# Mutations in a minibinder against protein canopy homolog 1

The target was protein canopy homolog 1 from *Xenopus laevis*.

Target sequence: KRDPILYCGACRALVDELLYEIRKVNPKKTVDVGSFRISPDGKQEQNKVPFAKSELYLTDVLEEICEKMNDYGLYVDPTTQEKSYKRFAPRDNEGIGSVDFKNFQFNPEESNSLKYACERVVEEHEDEVLSVITKENDNLADKLCTEETGLCKEYLHNEL

Starting binder sequence: MLSAREVAEMVQRLRRLIPHWPPSQRPEVERILDDLERDLRRVESPEEANRGFQEVMEKFTEILERGQ

Co-folded model of the target and the binder:
């Protein structure tokens, strides 16, 4: 039986890392997709999509994205004691001041579990990941992790 | 609770963060991590290893608070 905190955390971290990789790509870079068509004026039509959201790029990124789970840790809210997985390590352009050494519990078993959960999410939900990332512009973590996959808890009306 | 080997693994993960520290602080950070790694070779219990790890986290927090 799956730990809902772990799998929700893996799904949200996956989206966070995918968006970071997408942001690193020149937004004007495109690739041609689909069949060539000739317009009525004789010129060849081009079907272009942003490279950063292409299936080619995203499937390549997905092959190794779960290694990034080593940058995440188990955060314990100092007031509520609630546990969640959050990014511990700074991004490439961030300094150490962004790191919260006091409120993370560091556990290699937790990092390995998060990586395993991430790999399960990618394996089982790759089509949903690609669809959400390519079709949506906002709230991608909620759309994938709550709405499409149900890995994160949503506030459902309980049947009484 | 982490084993001594798991604490040593966490030390290596913290070493990867060294480039994110200001250059003036890196020798102190590196020394703190070197000291724990050396001490881990003599540790007789997981409790001892975890105490050393917690001391490193406290020292890092203090260094960051100094820079504010």
């Amino acid at each position: 039986k799956r730990d809902p905190i772990l799998y929700c955390g893996a799904c949200r971290a996956l989206v966070d890392e995918l968006l970071y990789e997408i942001r690193k790509v020149n937004p004007k870079k495109t690739v041609d997709v689909g069949s060539f068509r000739i317009s009525p004026d004789g010129k060849q039509e081009q079907n272009k999509v942003p490279f950063a959201k292409s299936e080619l790029y995203l499937t390549d990124v997905l092959e190794e994205i779960c290694e990034k789970m080593n940058d995440y840790g188990l955060y314990v809210d100092p007031t509520t004691q609630e546990k969640s997985y959050k990014r511990f390590a700074p991004r490439d352009n961030e300094g150490i001041g962004s790191v919260d050494f006091k409120n993370f519990q560091f556990n290699p078993e937790e990092s390995n579990s998060l990586k395993y959960a991430c790999e399960r999410v990618v394996e089982e939900h790759e089509d949903e990941v690609l669809s959400v990332i390519t079709k949506e512009n906002d709230n991608l973590a909620d759309k994938l992790c709550t709405e499409e996959t149900g890995l994160c808890k949503e506030y459902l009306h309980n049947e009484l | 609770m982490l084993s001594a080997r798991e604490v040593a693994e966490m030390v290596q993960r913290l070493r990867r963060l060294i480039p994110h520290w200001p250059p003036s602080q890196r020798p102190e950070v590196e020394r703190i991590l070197d000291d724990l790694e050396r001490d881990l070779r003599r540790v007789e219990s997981p409790e001892e290893a975890n105490r050393g790890f917690q001391e490193v986290m406290e020292k890092f927090t203090e260094i960051l608070e100094r820079g504010q």

All structures and outcomes described here were predicted by computation, and none was measured.

## Mutant 1: H20→S

H20→S seemed to diminish predicted affinity relative to the template, the best design so far. In binder helix 1, H20 had touched target P90, D92, G95 and I96 and hydrogen-bonded to the backbone of target E94. Serine kept only the P90 and I96 contacts, including a main-chain hydrogen bond with I96, and was probably too short to engage the rest of this loop.

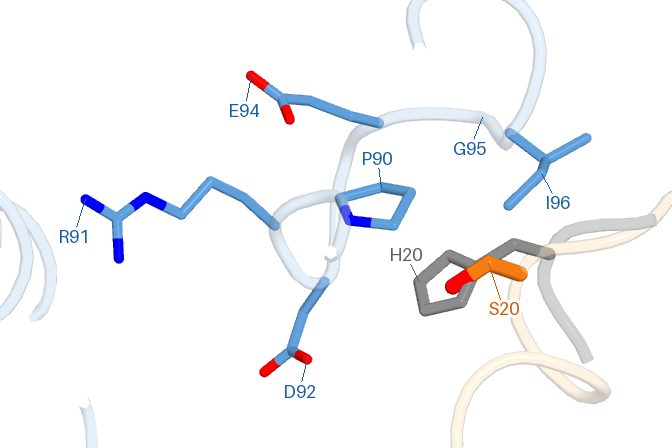
H20→S, with the old side chain in gray, the new one in orange, and target P90, D92, E94, G95 and I96 in blue. Here and below, any dashes link polar atoms that lie close in one sampled model; the text counts only contacts that most of the models share.

## Mutant 2: H20→L + F53→Y

Predicted binding with H20→L + F53→Y worsened greatly. Leucine cannot form histidine's side-chain hydrogen bonds, and tyrosine added a hydroxyl to a helix 3 ring that had rested against target F106. The complex could not be modelled reliably, so the new contacts and each mutation's share of the loss remained unknown.

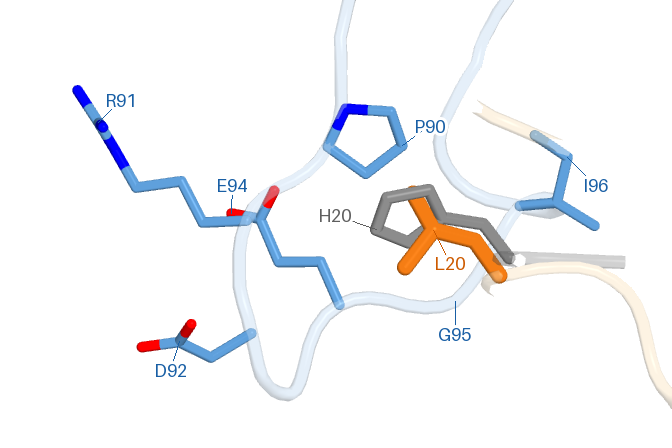
H20→L beside target P90, D92, E94 and I96.

## Mutant 3: R13→I

The R13→I mutant was predicted to bind more loosely than the template. This helix 1 position exchanged a hydrogen bond to target S111 for a nonpolar contact with target F88. Binder R16 gained a salt bridge to target D71, while binder L14 lost F88. The new contacts apparently did not repay those given up.

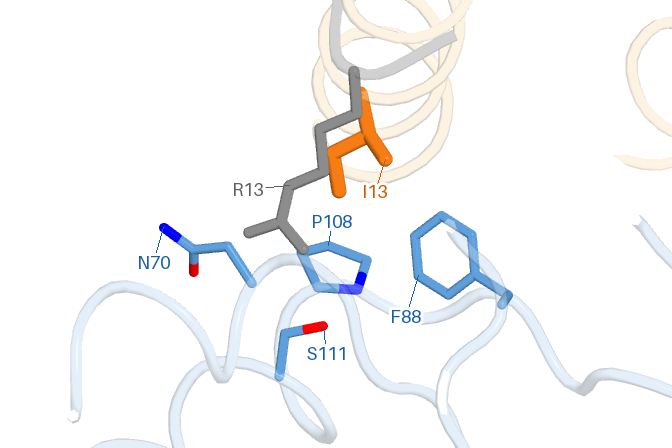
R13→I with target N70, F88, P108 and S111.

## Mutant 4: E9→F + H20→D

E9→F + H20→D in the binder severely weakened modelled binding. E9, in helix 1, had lain against target P108, but no dependable structure emerged for the mutant. Aspartate at position 20 may have been repelled by the acidic target residues D92 and E94, although its effect could not be separated from that of the phenylalanine.

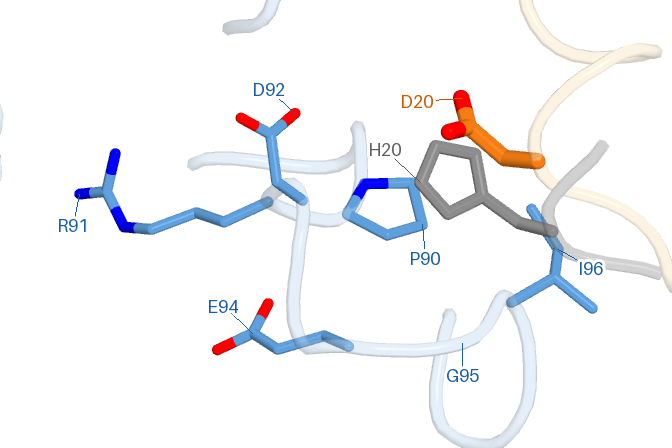
H20→D near target P90, R91, D92 and E94.

## Mutant 5: L14→F + M57→L

L14→F + M57→L was a predicted improvement on the template. In helix 1, L14 had touched target F88, whereas the larger F14 reached target F101 and F106. Leucine at position 57, in helix 3, kept methionine's contacts with F101 and F106. The pair plausibly fitted this aromatic surface more closely, and both mutations were carried forward.

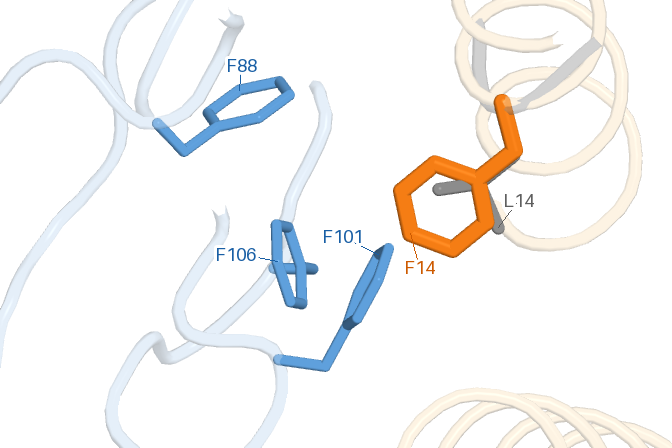
L14→F among target F88, F101 and F106.

## Mutant 6: L64→I

Introducing L64→I slightly raised expected binding. Both side chains, projecting from helix 3, met target I96 and F101, so the contacts did not explain the gain. Isoleucine branches closer to the backbone and may have suited this hydrophobic patch a little better. It joined the template.

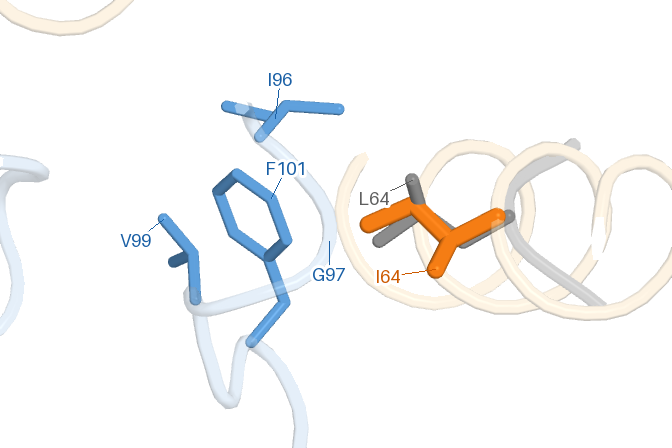
L64→I with target I96, G97, V99 and F101.

## Mutant 7: A4→P + L57→M

A4→P + L57→M seemed to leave predicted affinity intact. Position 4, early in helix 1 where proline is often tolerated, made no lasting target contact in either form. The restored methionine still met target F101 and F106. This hinted that F14 had mattered more than L57 in mutant 5, without establishing it. The template was retained.

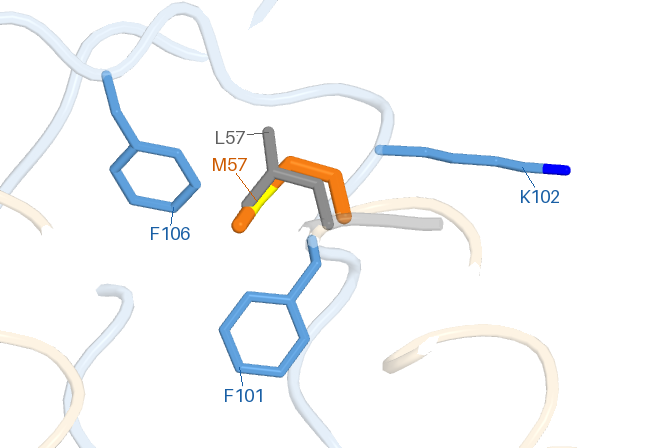
L57→M beside target F101, K102 and F106.

## Mutant 8: W21→F + T61→D

Computed binding with W21→F + T61→D improved. In helix 3, T61 had only grazed target F101 and K102. Aspartate hydrogen-bonded to the backbone of both and formed a salt bridge with K102, despite lying near the like-charged target D100. In a binder loop, F21 kept tryptophan's contact with target I96 but not with F101.

Binder Q54 also gained a hydrogen bond to the target K102 backbone, and binder F14 exchanged target F101 for F88. The new polar network offered a plausible explanation, although neither mutation was tested alone. Both entered the template.

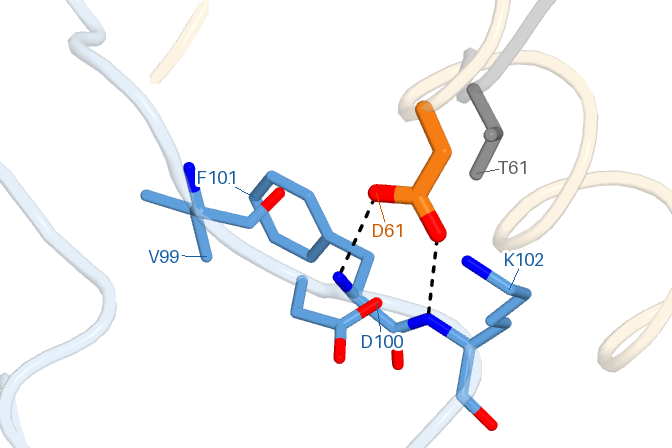
T61→D with target V99, D100, F101 and K102.

## Mutant 9: Q68→T

The Q68→T mutant was predicted to bind on par with the template and was not adopted. The binder's last residue lost its hydrogen bond to target S98, while binder E58 came against target K102. A bond made from a mobile chain end was probably worth little.

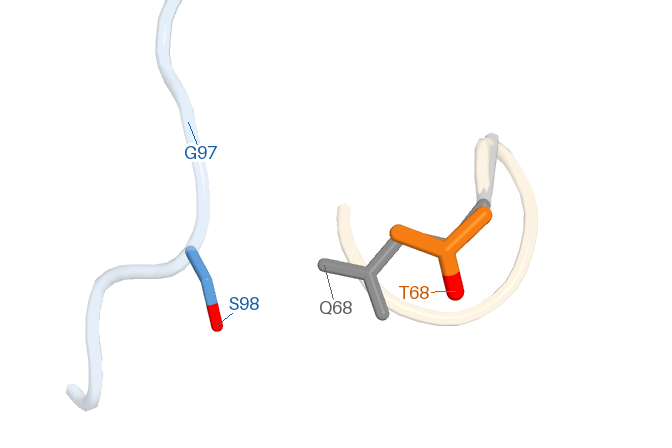
Q68→T near target G97 and S98.

## Mutant 10: L2→M

L2→M in the binder left modelled binding much as it was. From the N-terminal loop, methionine kept leucine's contacts with target N107 and P108 and also reached target F106. The added contact brought no evident benefit, and L2 stayed in the template.

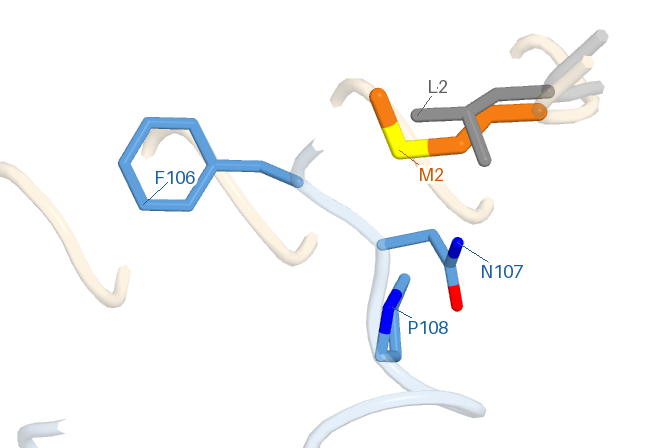
L2→M beside target F106, N107 and P108.

## Mutant 11: E6→Y + F53→M

E6→Y + F53→M was a large predicted regression from the template. In helix 1, tyrosine removed a negative charge near target E109 and hydrogen-bonded to the backbone of target P108 and E109. However, binder residue 53 shifted from target F106 to P108, and binder M10 also lost F106. Poorer burial of that ring may have outweighed the new bonds.

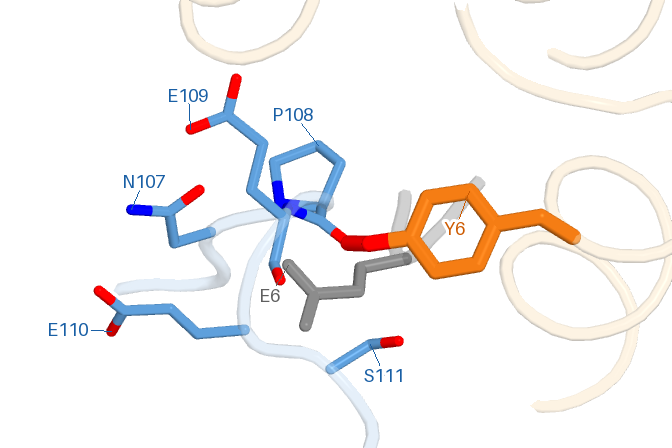
E6→Y with target N107, P108, E109 and S111, the old binder overlaid on the new pose.

## Mutant 12: F14→L + D61→E

Introducing F14→L + D61→E sharply lowered expected binding. Leucine gave up target F88 and F106 and merely brushed target F101. Glutamate preserved aspartate's charge, yet lost the backbone hydrogen bonds to target F101 and K102 and the K102 salt bridge, perhaps because it was too long. Both sites deteriorated, so neither could be blamed alone.

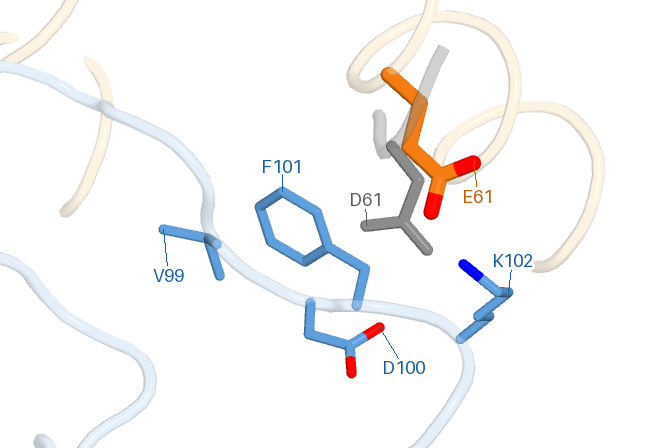
D61→E beside target D100, F101 and K102.

## Mutant 13: H20→M + D61→N

H20→M + D61→N seemed to diminish predicted affinity greatly. Methionine kept only target P90, losing the hydrogen bonds to target E94 and I96, and binder L17 also parted from I96. Asparagine retained just the bond to the target F101 backbone. Polar anchoring thus appeared to erode on both helix 1 and helix 3.

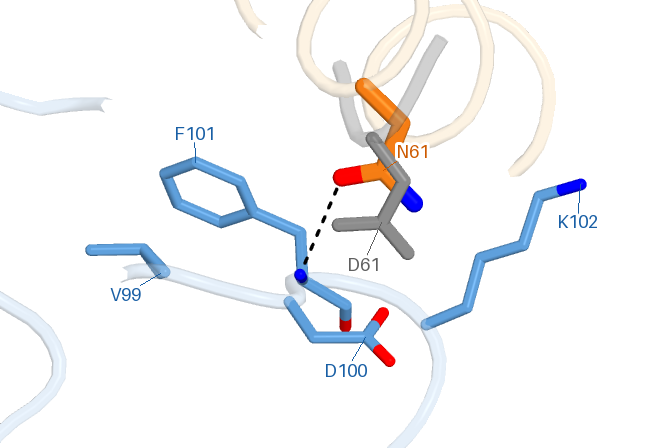
D61→N with target V99, D100, F101 and K102.

## Mutant 14: L57→M + D61→N

Predicted binding with L57→M + D61→N held, and the template was unchanged. Methionine again met target F101 and F106. Asparagine lacked the salt bridge but kept the backbone hydrogen bonds to target F101 and K102 and added a bond to target D100. Hydrogen-bond geometry therefore appeared more important than charge at position 61, and H20→M became the likelier cause of the loss in mutant 13.

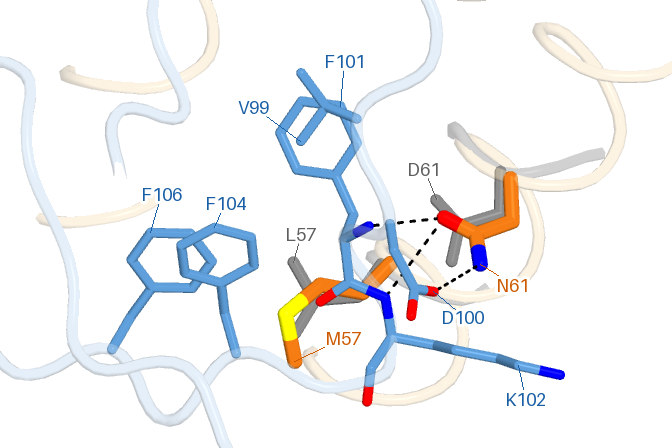
L57→M + D61→N with target D100, F101, K102 and F106.

## Mutant 15: L2→M + R13→I

The L2→M + R13→I mutant was computed to bind about as tightly as the template and was not kept. Methionine again reached target F106, and isoleucine again traded target S111 for F88 as binder R16 paired with target D71. The contacts did not reveal why R13→I had been costly in mutant 3 but was tolerated here; either M2 or the altered template could have compensated.

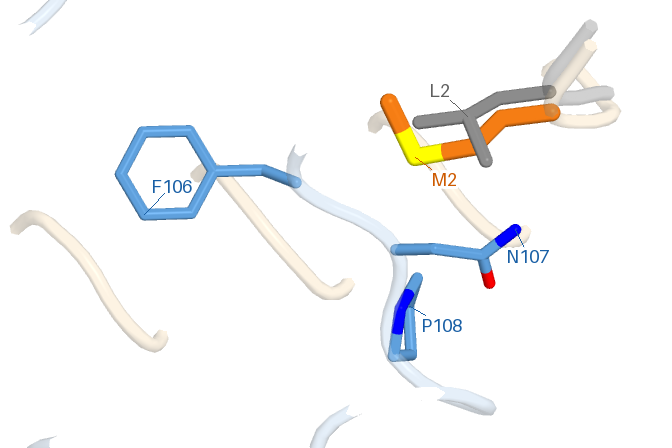
L2→M with target F106, N107 and P108.

## Mutant 16: L2→Y + Q68→L

L2→Y + Q68→L in the binder weakened predicted binding. Tyrosine hydrogen-bonded to the target F106 backbone but left target N107, and binder E9 and M10 both lost target P108. Leucine gave up the bond to target S98. Because that loss had been harmless in mutant 9, disturbance of helix 1 by the bulky tyrosine seemed the likelier, though unproven, explanation.

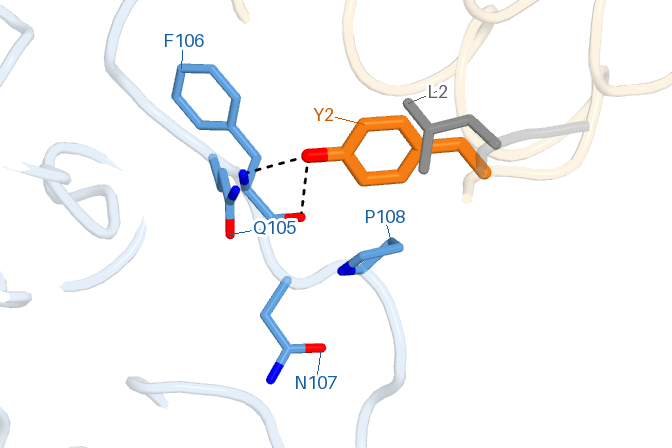
L2→Y near target Q105, F106, N107 and P108.

## Mutant 17: L17→Y + F60→M

L17→Y + F60→M brought essentially no predicted change from the template. In helix 1, tyrosine kept target F88 and A89 and exchanged target I96 and F101 for P90. In helix 3, methionine preserved the contact with F101, while binder R13 gained a salt bridge to target D71. Gains and losses may have balanced, and neither mutation was carried forward.

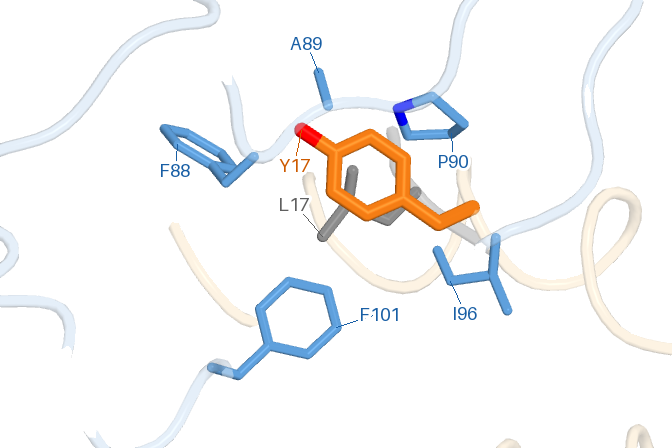
L17→Y among target F88, A89, P90, I96 and F101.

## Mutant 18: E6→F

Introducing E6→F greatly lowered expected binding. Phenylalanine still touched target P108 and removed the like-charge pairing with target E109, but binder E9 and M10 lost P108, binder L2 lost target N107, and binder R13 reached target N70. The ring apparently displaced helix 1, which suggested that tyrosine at this position had also contributed to the loss in mutant 11.

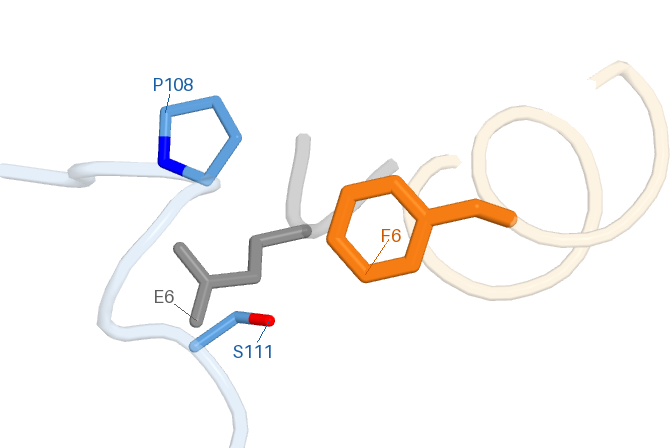
E6→F with target P108 and S111, the old binder overlaid on the new pose.

## Mutant 19: E9→V + L57→F

E9→V + L57→F seemed to diminish predicted affinity. Valine did not maintain glutamate's contact with target P108, and binder E6 lost that residue too. Phenylalanine met target F101 and F106, as leucine had. Crowding by the larger ring or valine's poor helix propensity could have been responsible, but the two were not separated.

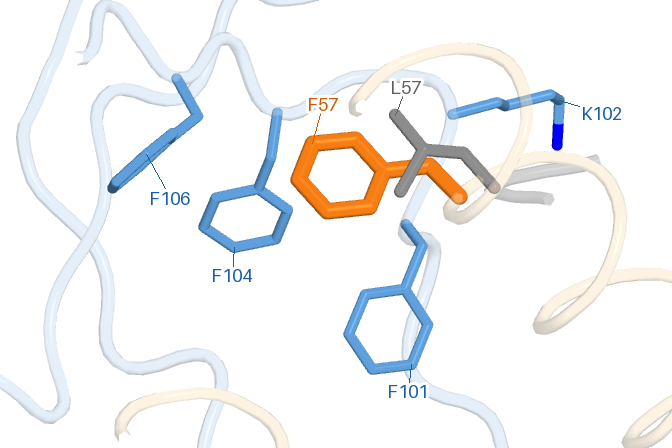
L57→F beside target F101, K102, F104 and F106.

## The final design: L14→F + W21→F + M57→L + T61→D + L64→I

The best design was mutant 8, which included the mutations of mutants 5 and 6. It was predicted to bind far better than the starting design, and its interface was modelled with confidence.

Final binder sequence: MLSAREVAEMVQRFRRLIPHFPPSQRPEVERILDDLERDLRRVESPEEANRGFQEVLEKFDEIIERGQ

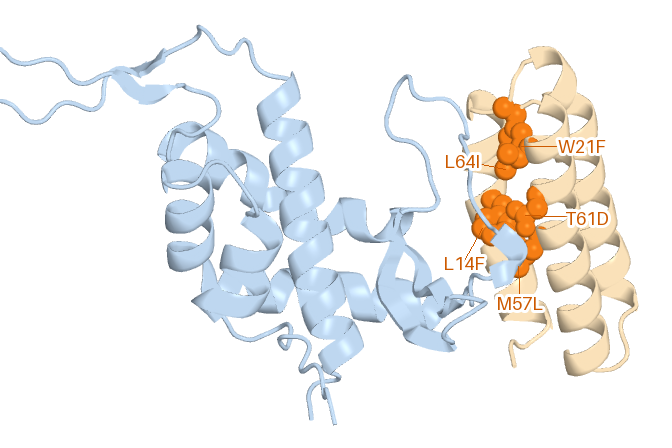
The final complex, with the target in pale blue, the binder in pale orange, and side chains that differ from the start as orange spheres.

The predictions favored a binder that covered the target's hydrophobic loop residues F88, I96, F101 and F106 with nonpolar side chains, here M10, F14, L17, F21, F53, L57, F60 and I64. An aromatic ring at position 14 accompanied the better designs, leucine or methionine served at 57, and isoleucine was slightly preferred to leucine at 64. Tyrosine at 17 and methionine at 60 were tolerated together.

They also favored polar anchors on the target backbone: histidine at binder position 20, facing target E94 and I96, and a short hydrogen-bonding residue at 61, aspartate or apparently asparagine, facing target F101 and K102. Binder L2, E6 and E9 were best kept against target P108, with methionine acceptable at 2. Arginine at 13 mattered in one setting, whereas the hydrogen bond from 68 appeared dispensable.

The predictions most clearly disfavored replacing H20 or placing an aromatic ring at position 6. Tyrosine at 2, phenylalanine at 57, glutamate at 61 and replacements of E9 or F53 also appeared only in poorer mutants, although always alongside a second mutation.